# Editing a minibinder against the methionine sulfoxide reductase MsrB

The target is peptide methionine sulfoxide reductase MsrB from Hathewaya histolytica: MNHKKEKEYKKLDTEKLKENLTELQYNVTQRNATEKPFLNKYDKHFEDGIYVDIVSGEPLFLSIDKFNSGCGWPAFSKPISRKYIKERADFSHGMSRIEVRSKNADSHLGHVFNDGPIENGGMRYCINSASLKFIAKDKLKEEGYEEFLPLFEKDKQEL

The starting design is a minibinder of 90 residues: MLEYVRDAFDEFKRLFERGEFRELRRKLREFFRELESRGLLDGFEFEYDGETLSYDDAFFYRLMSVDRNDRRAFYVLLYSVMVYVLSELR

Predicted structure:
Amino acid sequence: MNHKKEKEYKKLDTEKLKENLTELQYNVTQRNATEKPFLNKYDKHFEDGIYVDIVSGEPLFLSIDKFNSGCGWPAFSKPISRKYIKERADFSHGMSRIEVRSKNADSHLGHVFNDGPIENGGMRYCINSASLKFIAKDKLKEEGYEEFLPLFEKDKQEL
Amino acid sequence: MLEYVRDAFDEFKRLFERGEFRELRRKLREFFRELESRGLLDGFEFEYDGETLSYDDAFFYRLMSVDRNDRRAFYVLLYSVMVYVLSELR
């Protein structure tokens, strides 16, 4: 156990978050703000890689699971693993939605809906770009995410 | 199974909006027993009202106790299960 150290994802204190995050990133992740649709970094971004939590670096979404929903924010059919997310009731703005947050950093990410493509499981994780940092596939090893490289192998996707 | 789950949720919404709560409770009980038998609720967690809920008798009873005036509670609790189950089915 101890000689097989798992990667640990940590949240910096508030002062360092304000230093390391833009105002938009801080307001979205820490204060549950929503960025503008269609005018955000990853809405139309479709490159091979993973999307991690901007605060902690937790691996959240795989590019393979990204799809164009037309909603104005990046959309994913599922997370990389449910151990890095949590879901909770959100009654804000007169709506009943399920909010998605990162498990360790407790960053606001967005919401999940059941109106996604049925062929991909029917889910739509609608996520703020400001909560995400993209790590390109060819940078995964360099950035400490090499354990996720096998997820891009054709043999696993054919299952 | 995906279609079974989606069809069930549509029926639960109809029964709830019509106030047919006896039939709704009966159908929900049947549905959750089916999900349990398939292991589809084993890892369910959901944050509600400051608590982390897991699937157990208390969660089920809470869902079964909602009425017309608890419309938002009913839908969010039901929806949390739907999101989880559909995620497990991929």

The site includes an exposed strand edge. Binder E47 pairs its backbone with target E87 and A89 and forms a salt bridge with target R88. Around it, binder F46, Y48, R72 and V76 cover the nonpolar surface of target A89, F91 and I98. The binder's fourth helix continues across target N114, V112 and M123 to R82, while its first helix reaches target I118.

All structures and outcomes here are computed, so they express a prediction of the interface and not a laboratory measurement. Each mutant is made from and compared with the working design, the best so far, which at first is the starting design.

1. What happens with R6Y in the first helix and V76S in the fourth? The mutant comes out behind in the prediction. Binder R6 hydrogen-bonds to the backbone of target N114 and G122, and binder V76 rests against target A89 and F91. The mutant cannot be placed reliably, so the loss of either interaction is only a possible cause.

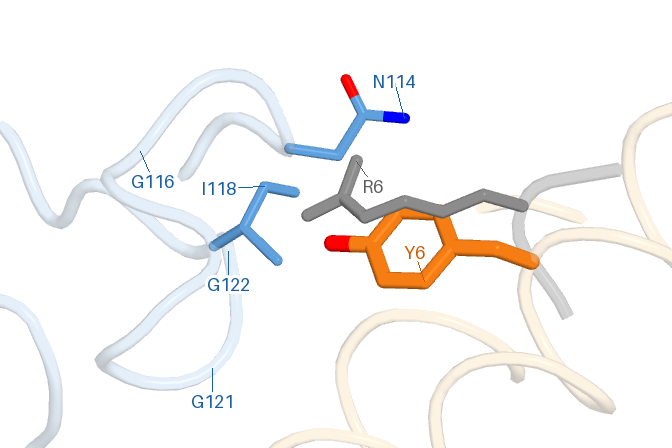
R6Y near target N114, I118 and G122, with the old side chain gray, the new one orange and target residues blue. Each close-up shows one of several predicted models, with close polar atoms joined by dashes; the text goes by what most predictions agree on, which may be fewer bonds.

2. How does the binder fare with L2R and F46Y? It is expected to be a much weaker binder, and its placement is uncertain. Binder L2 only grazes the target, whereas F46, on the binder's strand, lies against target E87, R88, A89 and I98. An added hydroxyl may fit poorly there, though the new charge at position 2 could also matter.

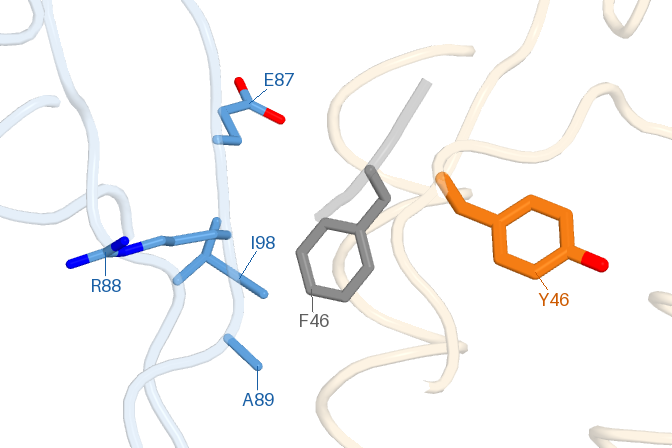
F46Y beside target E87, R88, A89 and I98.

3. What if F46Y is paired with L86E instead? This mutant falls behind in the prediction, without a dependable pose. Binder L86, late in the fourth helix, touches target M123, and a carboxylate is plausibly a poor partner for methionine. Its effect cannot be separated from that of the tyrosine.

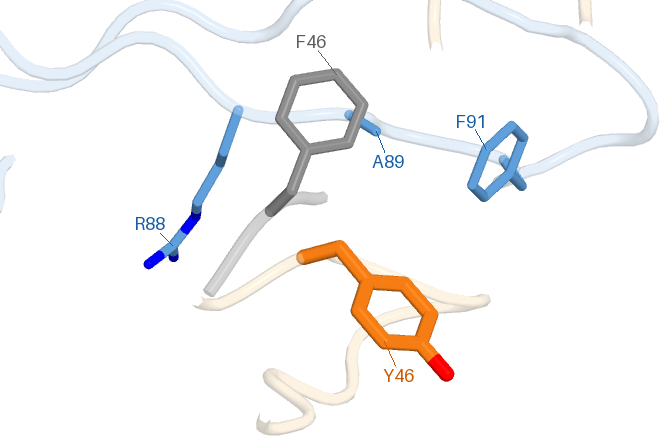
F46Y near target R88, A89 and F91, with the old binder laid onto the new pose.

4. What do R72L and E88W do at opposite ends of the fourth helix? They leave the prediction about level and are not kept. Binder L72 retains target F91 and G94 and adds M95 and S96, while binder W88 spreads over target P79 through R82. However, binder Y79 loses its contact with target I98 and its hydrogen bonds to N114, which may cancel the gains.

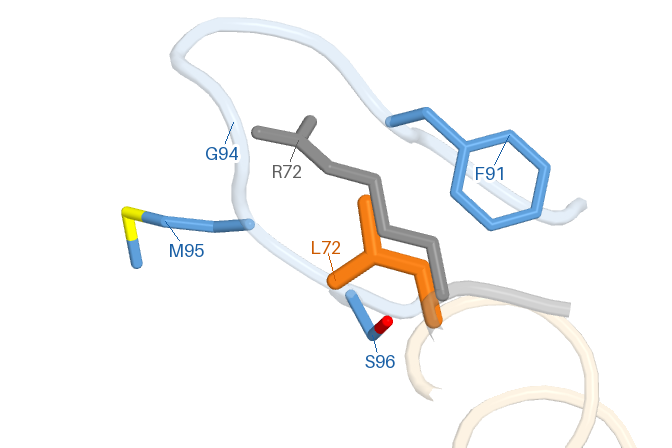
R72L with target F91, G94, M95 and S96.

5. Where do F21Y, R72S, M82F and V83D take the design? It lands far behind in the prediction, and no reliable complex emerges. Binder V83 normally sits among target I98, V112 and M123, where burying an aspartate should be costly. That is a reasonable suspect, but binder R72 and M82 also touch the target. Only F21, in the second helix, lacks a steady contact.

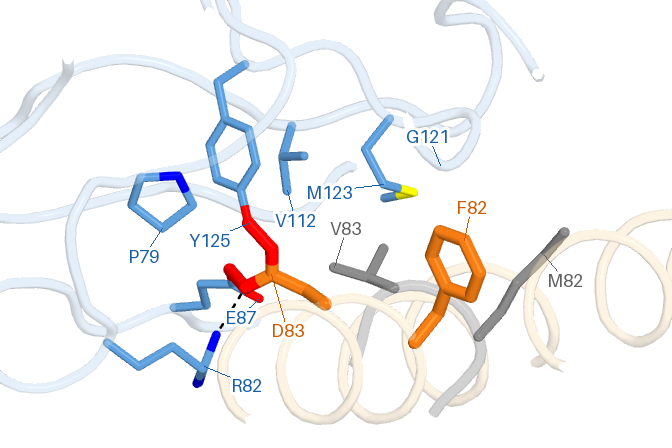
V83D and M82F with target R82, V112, M123 and Y125.

6. How do R6W and Y79F compare with the working design? They come out about even in the prediction and are not carried forward. Both edits give up hydrogen bonds to target N114 in exchange for packing. Binder W6 lies on target N114, I118, G122 and M123, and binder F79 on target I98, V112, F113, N114 and M123. Each trade may be neutral, or one may offset the other.

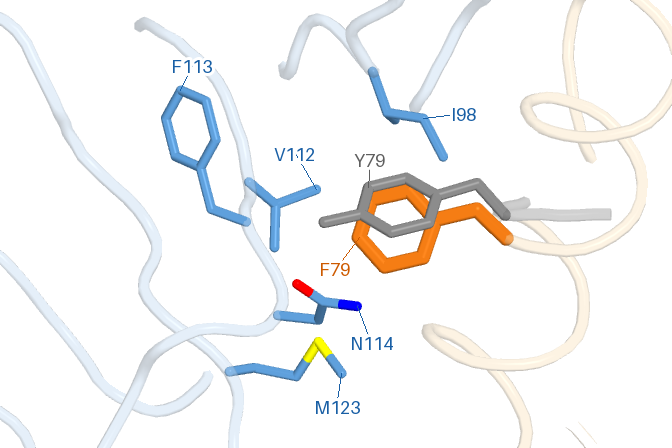
Y79F among target I98, V112, F113, N114 and M123.

7. What comes of M82N and Y84W in the fourth helix? Predicted binding is essentially unchanged, so the working design stays. Binder N82 hydrogen-bonds to target N114 where methionine packed, and binder W84 leans on target R82 as tyrosine did. The first helix gains contacts around target I118, but binder Y79 loses its hydrogen bonds to target N114 and its packing on I98, perhaps balancing them.

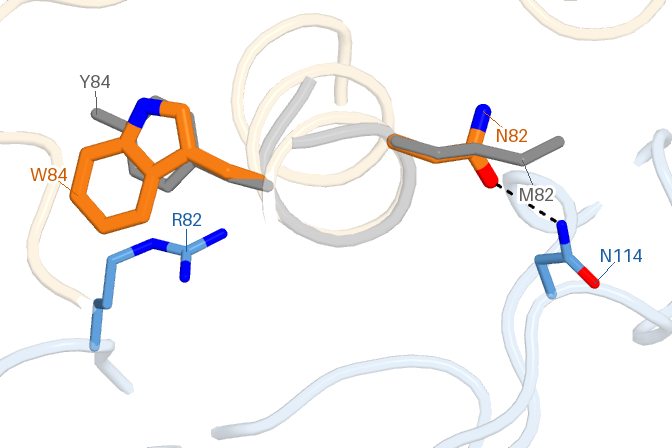
Y84W and M82N beside target R82 and N114.

8. What about the neighbouring strand edits F46W and E47D? The expected result is a weaker binder, with no trustworthy pose. Tryptophan may be too bulky for the space by target A89 and I98. Aspartate keeps the charge of binder E47 but shortens its reach toward target R88, and it is generally less suited to a strand.

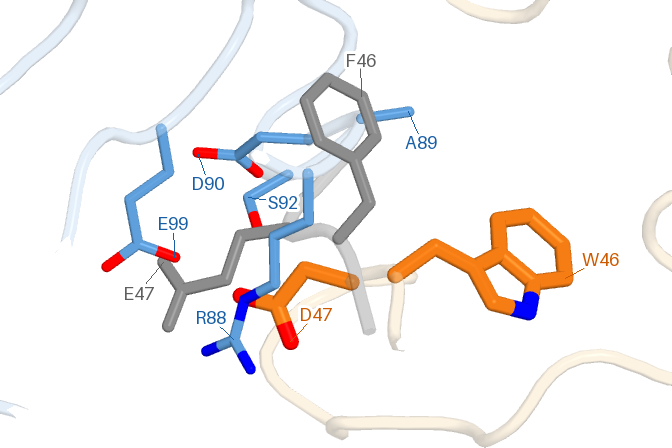
E47D and F46W near target R88, A89 and D90, with the old binder laid onto the new pose.

9. How does a mutant with E47Y, Y48L, R72N and L86Y do? It comes out behind in the prediction. Tyrosine at binder position 47 cannot form the salt bridge to target R88, and the other edits alter side chains facing target F91 and M123. With the mutant's position unresolved, the contacts cannot identify the cause.

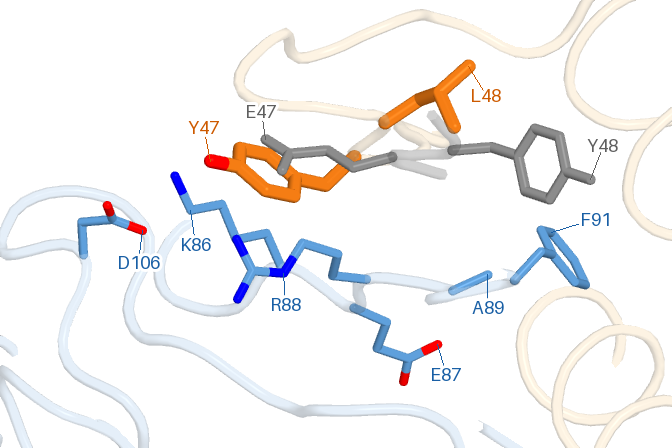
E47Y and Y48L with target E87, R88, A89 and F91.

10. What is the effect of F9M, Y48R, R72S and V83F? This is expected to be a weaker binder, and it has no settled placement. Binder F9 has no steady target contact to lose. Y48R brings charge to target A89 and F91, while V83F puts a large ring where valine fits against target I98, V112 and M123. Either could disturb the fit.

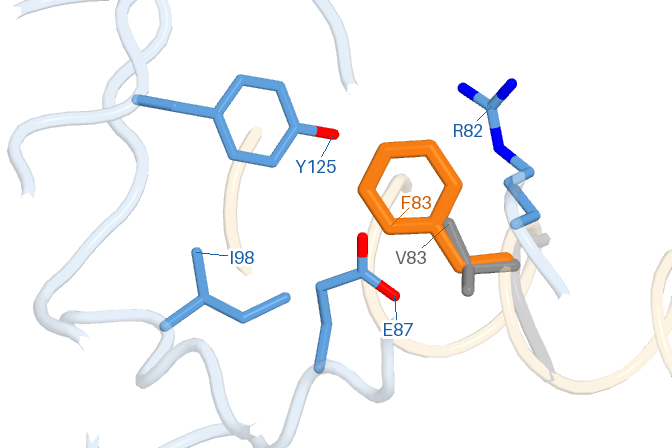
V83F near target R82, E87, I98 and Y125, with the old binder laid onto the new pose.

11. And what of F46L, M82L, Y84Q and L86D? The prediction puts this mutant behind and leaves its pose in doubt. The binder loses aromatic rings beside target I98 and R82 and gains an acid where leucine met target M123. Reduced nonpolar packing is a plausible reason, though no edit is isolated.

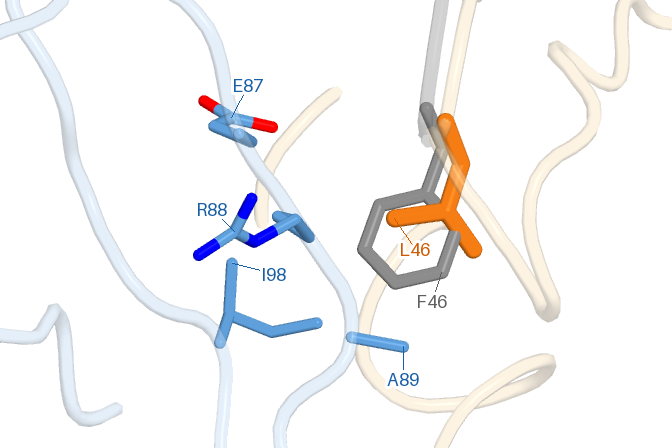
F46L beside target E87, R88, A89 and I98.

12. What happens when Y79F is combined with Y84H? The mutant comes out ahead in the prediction and becomes the working design. Without the hydroxyl, binder F79 trades hydrogen bonds for packing that extends to target V112, F113 and M123, although binder V83 loses target V112. Binder H84 hydrogen-bonds to target R82, where tyrosine only packed. Since Y79F was level alongside R6W, the gain may depend on histidine or on keeping binder R6.

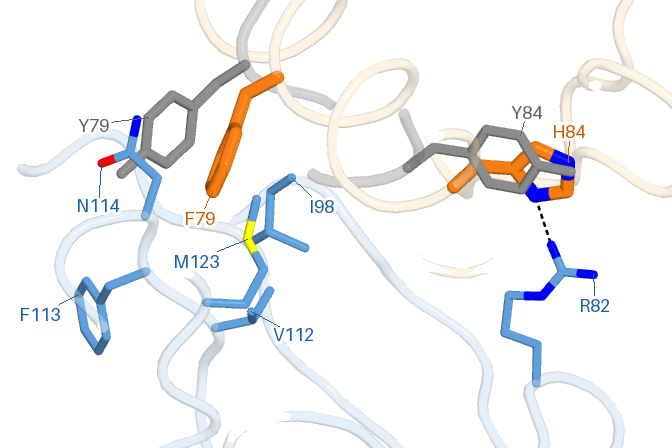
Y79F and Y84H with target R82, I98, V112, F113, N114 and M123.

13. How does this design respond to F46K, R72M, F79S and S87E? It is expected to be a far weaker binder and can no longer be placed with confidence. The rings of binder F46 and F79 both meet target I98, and replacing them with a charged chain and a small polar one probably strips away much of the nonpolar interface. The other edits, facing target F91 and R82, may contribute.

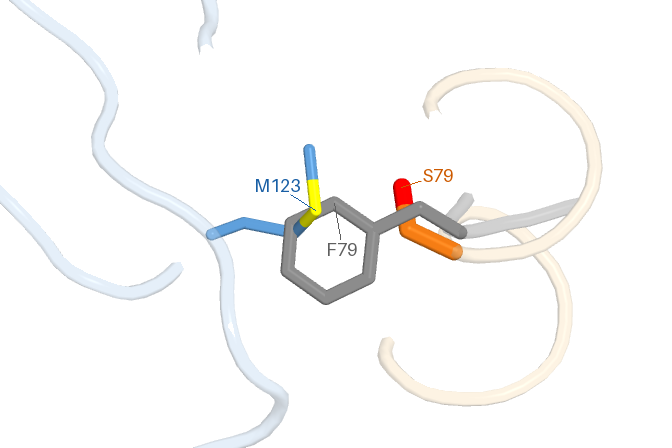
F79S near target M123, with the old binder laid onto the new pose.

14. What do the methionine edits L2M and L86M bring? A stronger binder is expected, and both join the working design. Binder M86 settles against target M123, which leucine by now only brushed, and binder V83 regains target V112. Binder M2 makes slight contact with target G121. The longer, flexible side chain may close a gap at position 86, but the credit belongs to the pair.

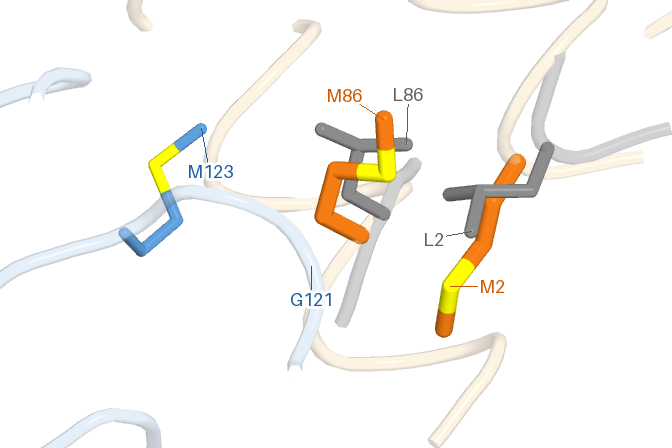
L86M and L2M beside target G121 and M123.

15. Where do R72S and M86Q leave the binder? It is probably behind in the prediction, and neither edit is kept. Binder S72 still touches target F91 and adds a hydrogen bond to S96, while binder Q86 stays on target M123. Binder V83 shifts from target V112 to M123. An amide may suit that methionine less well, but the contacts offer no clear explanation.

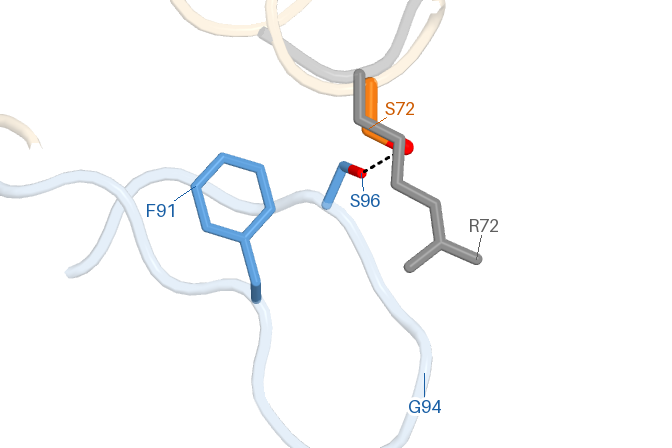
R72S with target F91, G94 and S96.

16. What results from F31V, Y48L, D67M and R72K? The mutant moves ahead in the prediction, and all four edits enter the working design. Binder L48 and K72 both keep target F91, though L48 no longer reaches target A89, and binder V83 gains target M123. Positions 31 and 67, in the binder's second and third helices, make no steady target contact before or after. These small changes explain little, and an effect within the binder's fold is possible.

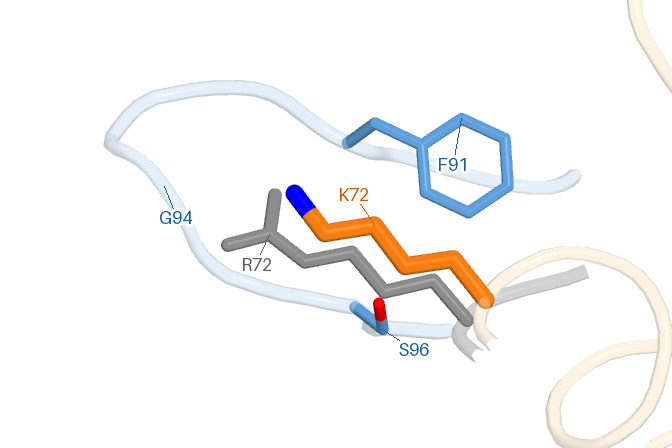
R72K with target F91, G94 and S96.

17. How do F46W, V76I, M82L and E88D turn out? They put the mutant far behind in the prediction, in a different pose. Binder W46 lies on target A89 and F91, having left E87, R88 and I98. Binder I76 only skims the target, and binder L82 loses target M123. A new salt bridge from binder D88 to target R82 does not compensate. Extra bulk at positions 46 and 76 may push the binder out of place.

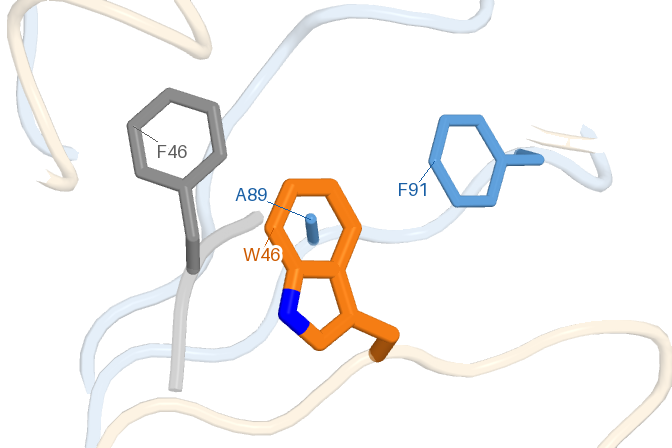
F46W near target A89 and F91, with the old binder laid onto the new pose.

18. What follows from S87E and R90D at the binder's C-terminal end? A much weaker binder is expected. Binder R90 forms a salt bridge with target D65 and hydrogen bonds to target S77 and the N120 backbone. Aspartate gives these up for a salt bridge with target K78, close to the like charge of target E158. The binder's new E87 hydrogen-bonds to target Y125 but approaches the target's own E87. Lost bonds and repulsion probably outweigh the additions.

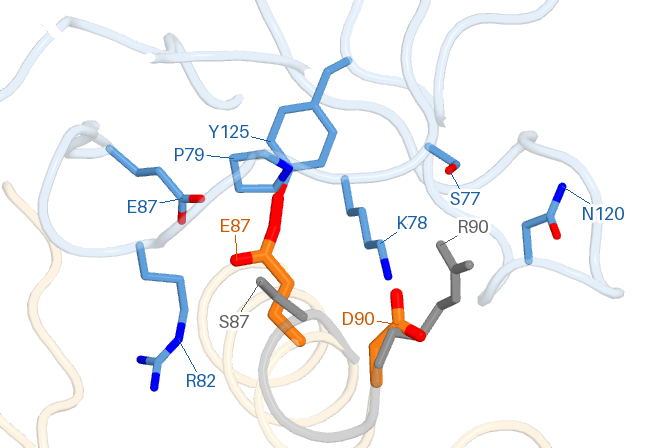
R90D and S87E among target S77, K78, R82, E87, N120 and Y125.

19. What do H84Y and E88R do in the fourth helix? The mutant comes out behind in the prediction. Binder Y84 rests on target R82 without histidine's hydrogen bond, and binder R88 finds no steady partner. The salt bridge from binder E45 to target K103 also disappears, as does the contact of binder V76 with target I98. This fits a useful role for H84, although a positive charge near target R82 could also hurt.

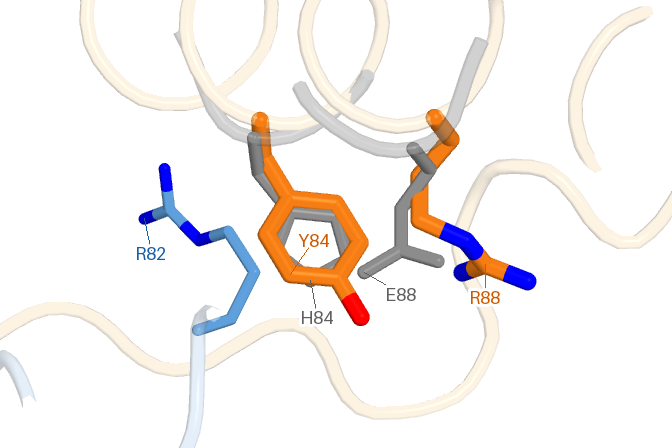
H84Y and E88R beside target R82.

The best design overall is mutant 16, which carries L2M, F31V, Y48L, D67M, R72K, Y79F, Y84H and L86M. It comes out far ahead of the start in the prediction, with a confidently modelled interface.

Its sequence is: MMEYVRDAFDEFKRLFERGEFRELRRKLREVFRELESRGLLDGFEFELDGETLSYDDAFFYRLMSVMRNDRKAFYVLLFSVMVHVMSELR

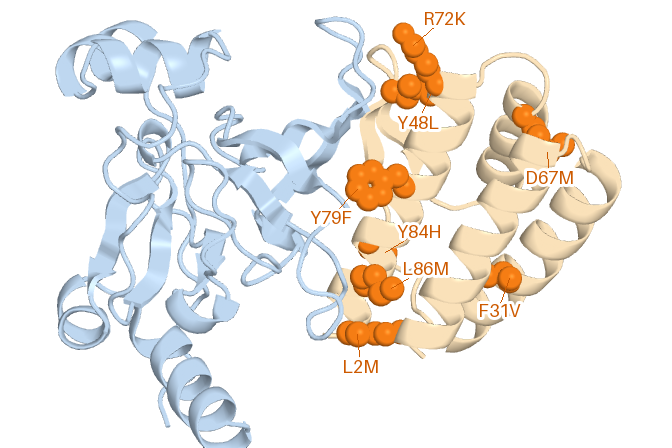
The final complex, with the target pale blue, the binder pale orange and side chains that differ from the start as orange spheres.

What does this target want from a binder? At the strand edge, the predictions favor phenylalanine at binder position 46, against target A89 and I98, and glutamate at 47 for backbone pairing and the salt bridge to target R88. Every mutant that changes either falls behind, though always with other edits present. Binder positions 48 and 72 seem more tolerant, with leucine and lysine covering target F91.

Along the fourth helix, the predictions favor nonpolar side chains of fitting size: valines at binder positions 76 and 83, phenylalanine at 79 over target I98, V112 and F113, and methionines at 82 and 86 against target M123. Toward the binder's end they favor matched polar partners, with histidine at 84 hydrogen-bonding to target R82 and arginine at 90 reaching target D65, S77 and N120.

The predictions argue against extra bulk at binder positions 46, 76 and 83, acids facing the target's nonpolar patch, and acids at binder positions 87 and 90 near the target's own glutamates. They also give little reward for new contacts when established ones are lost in exchange.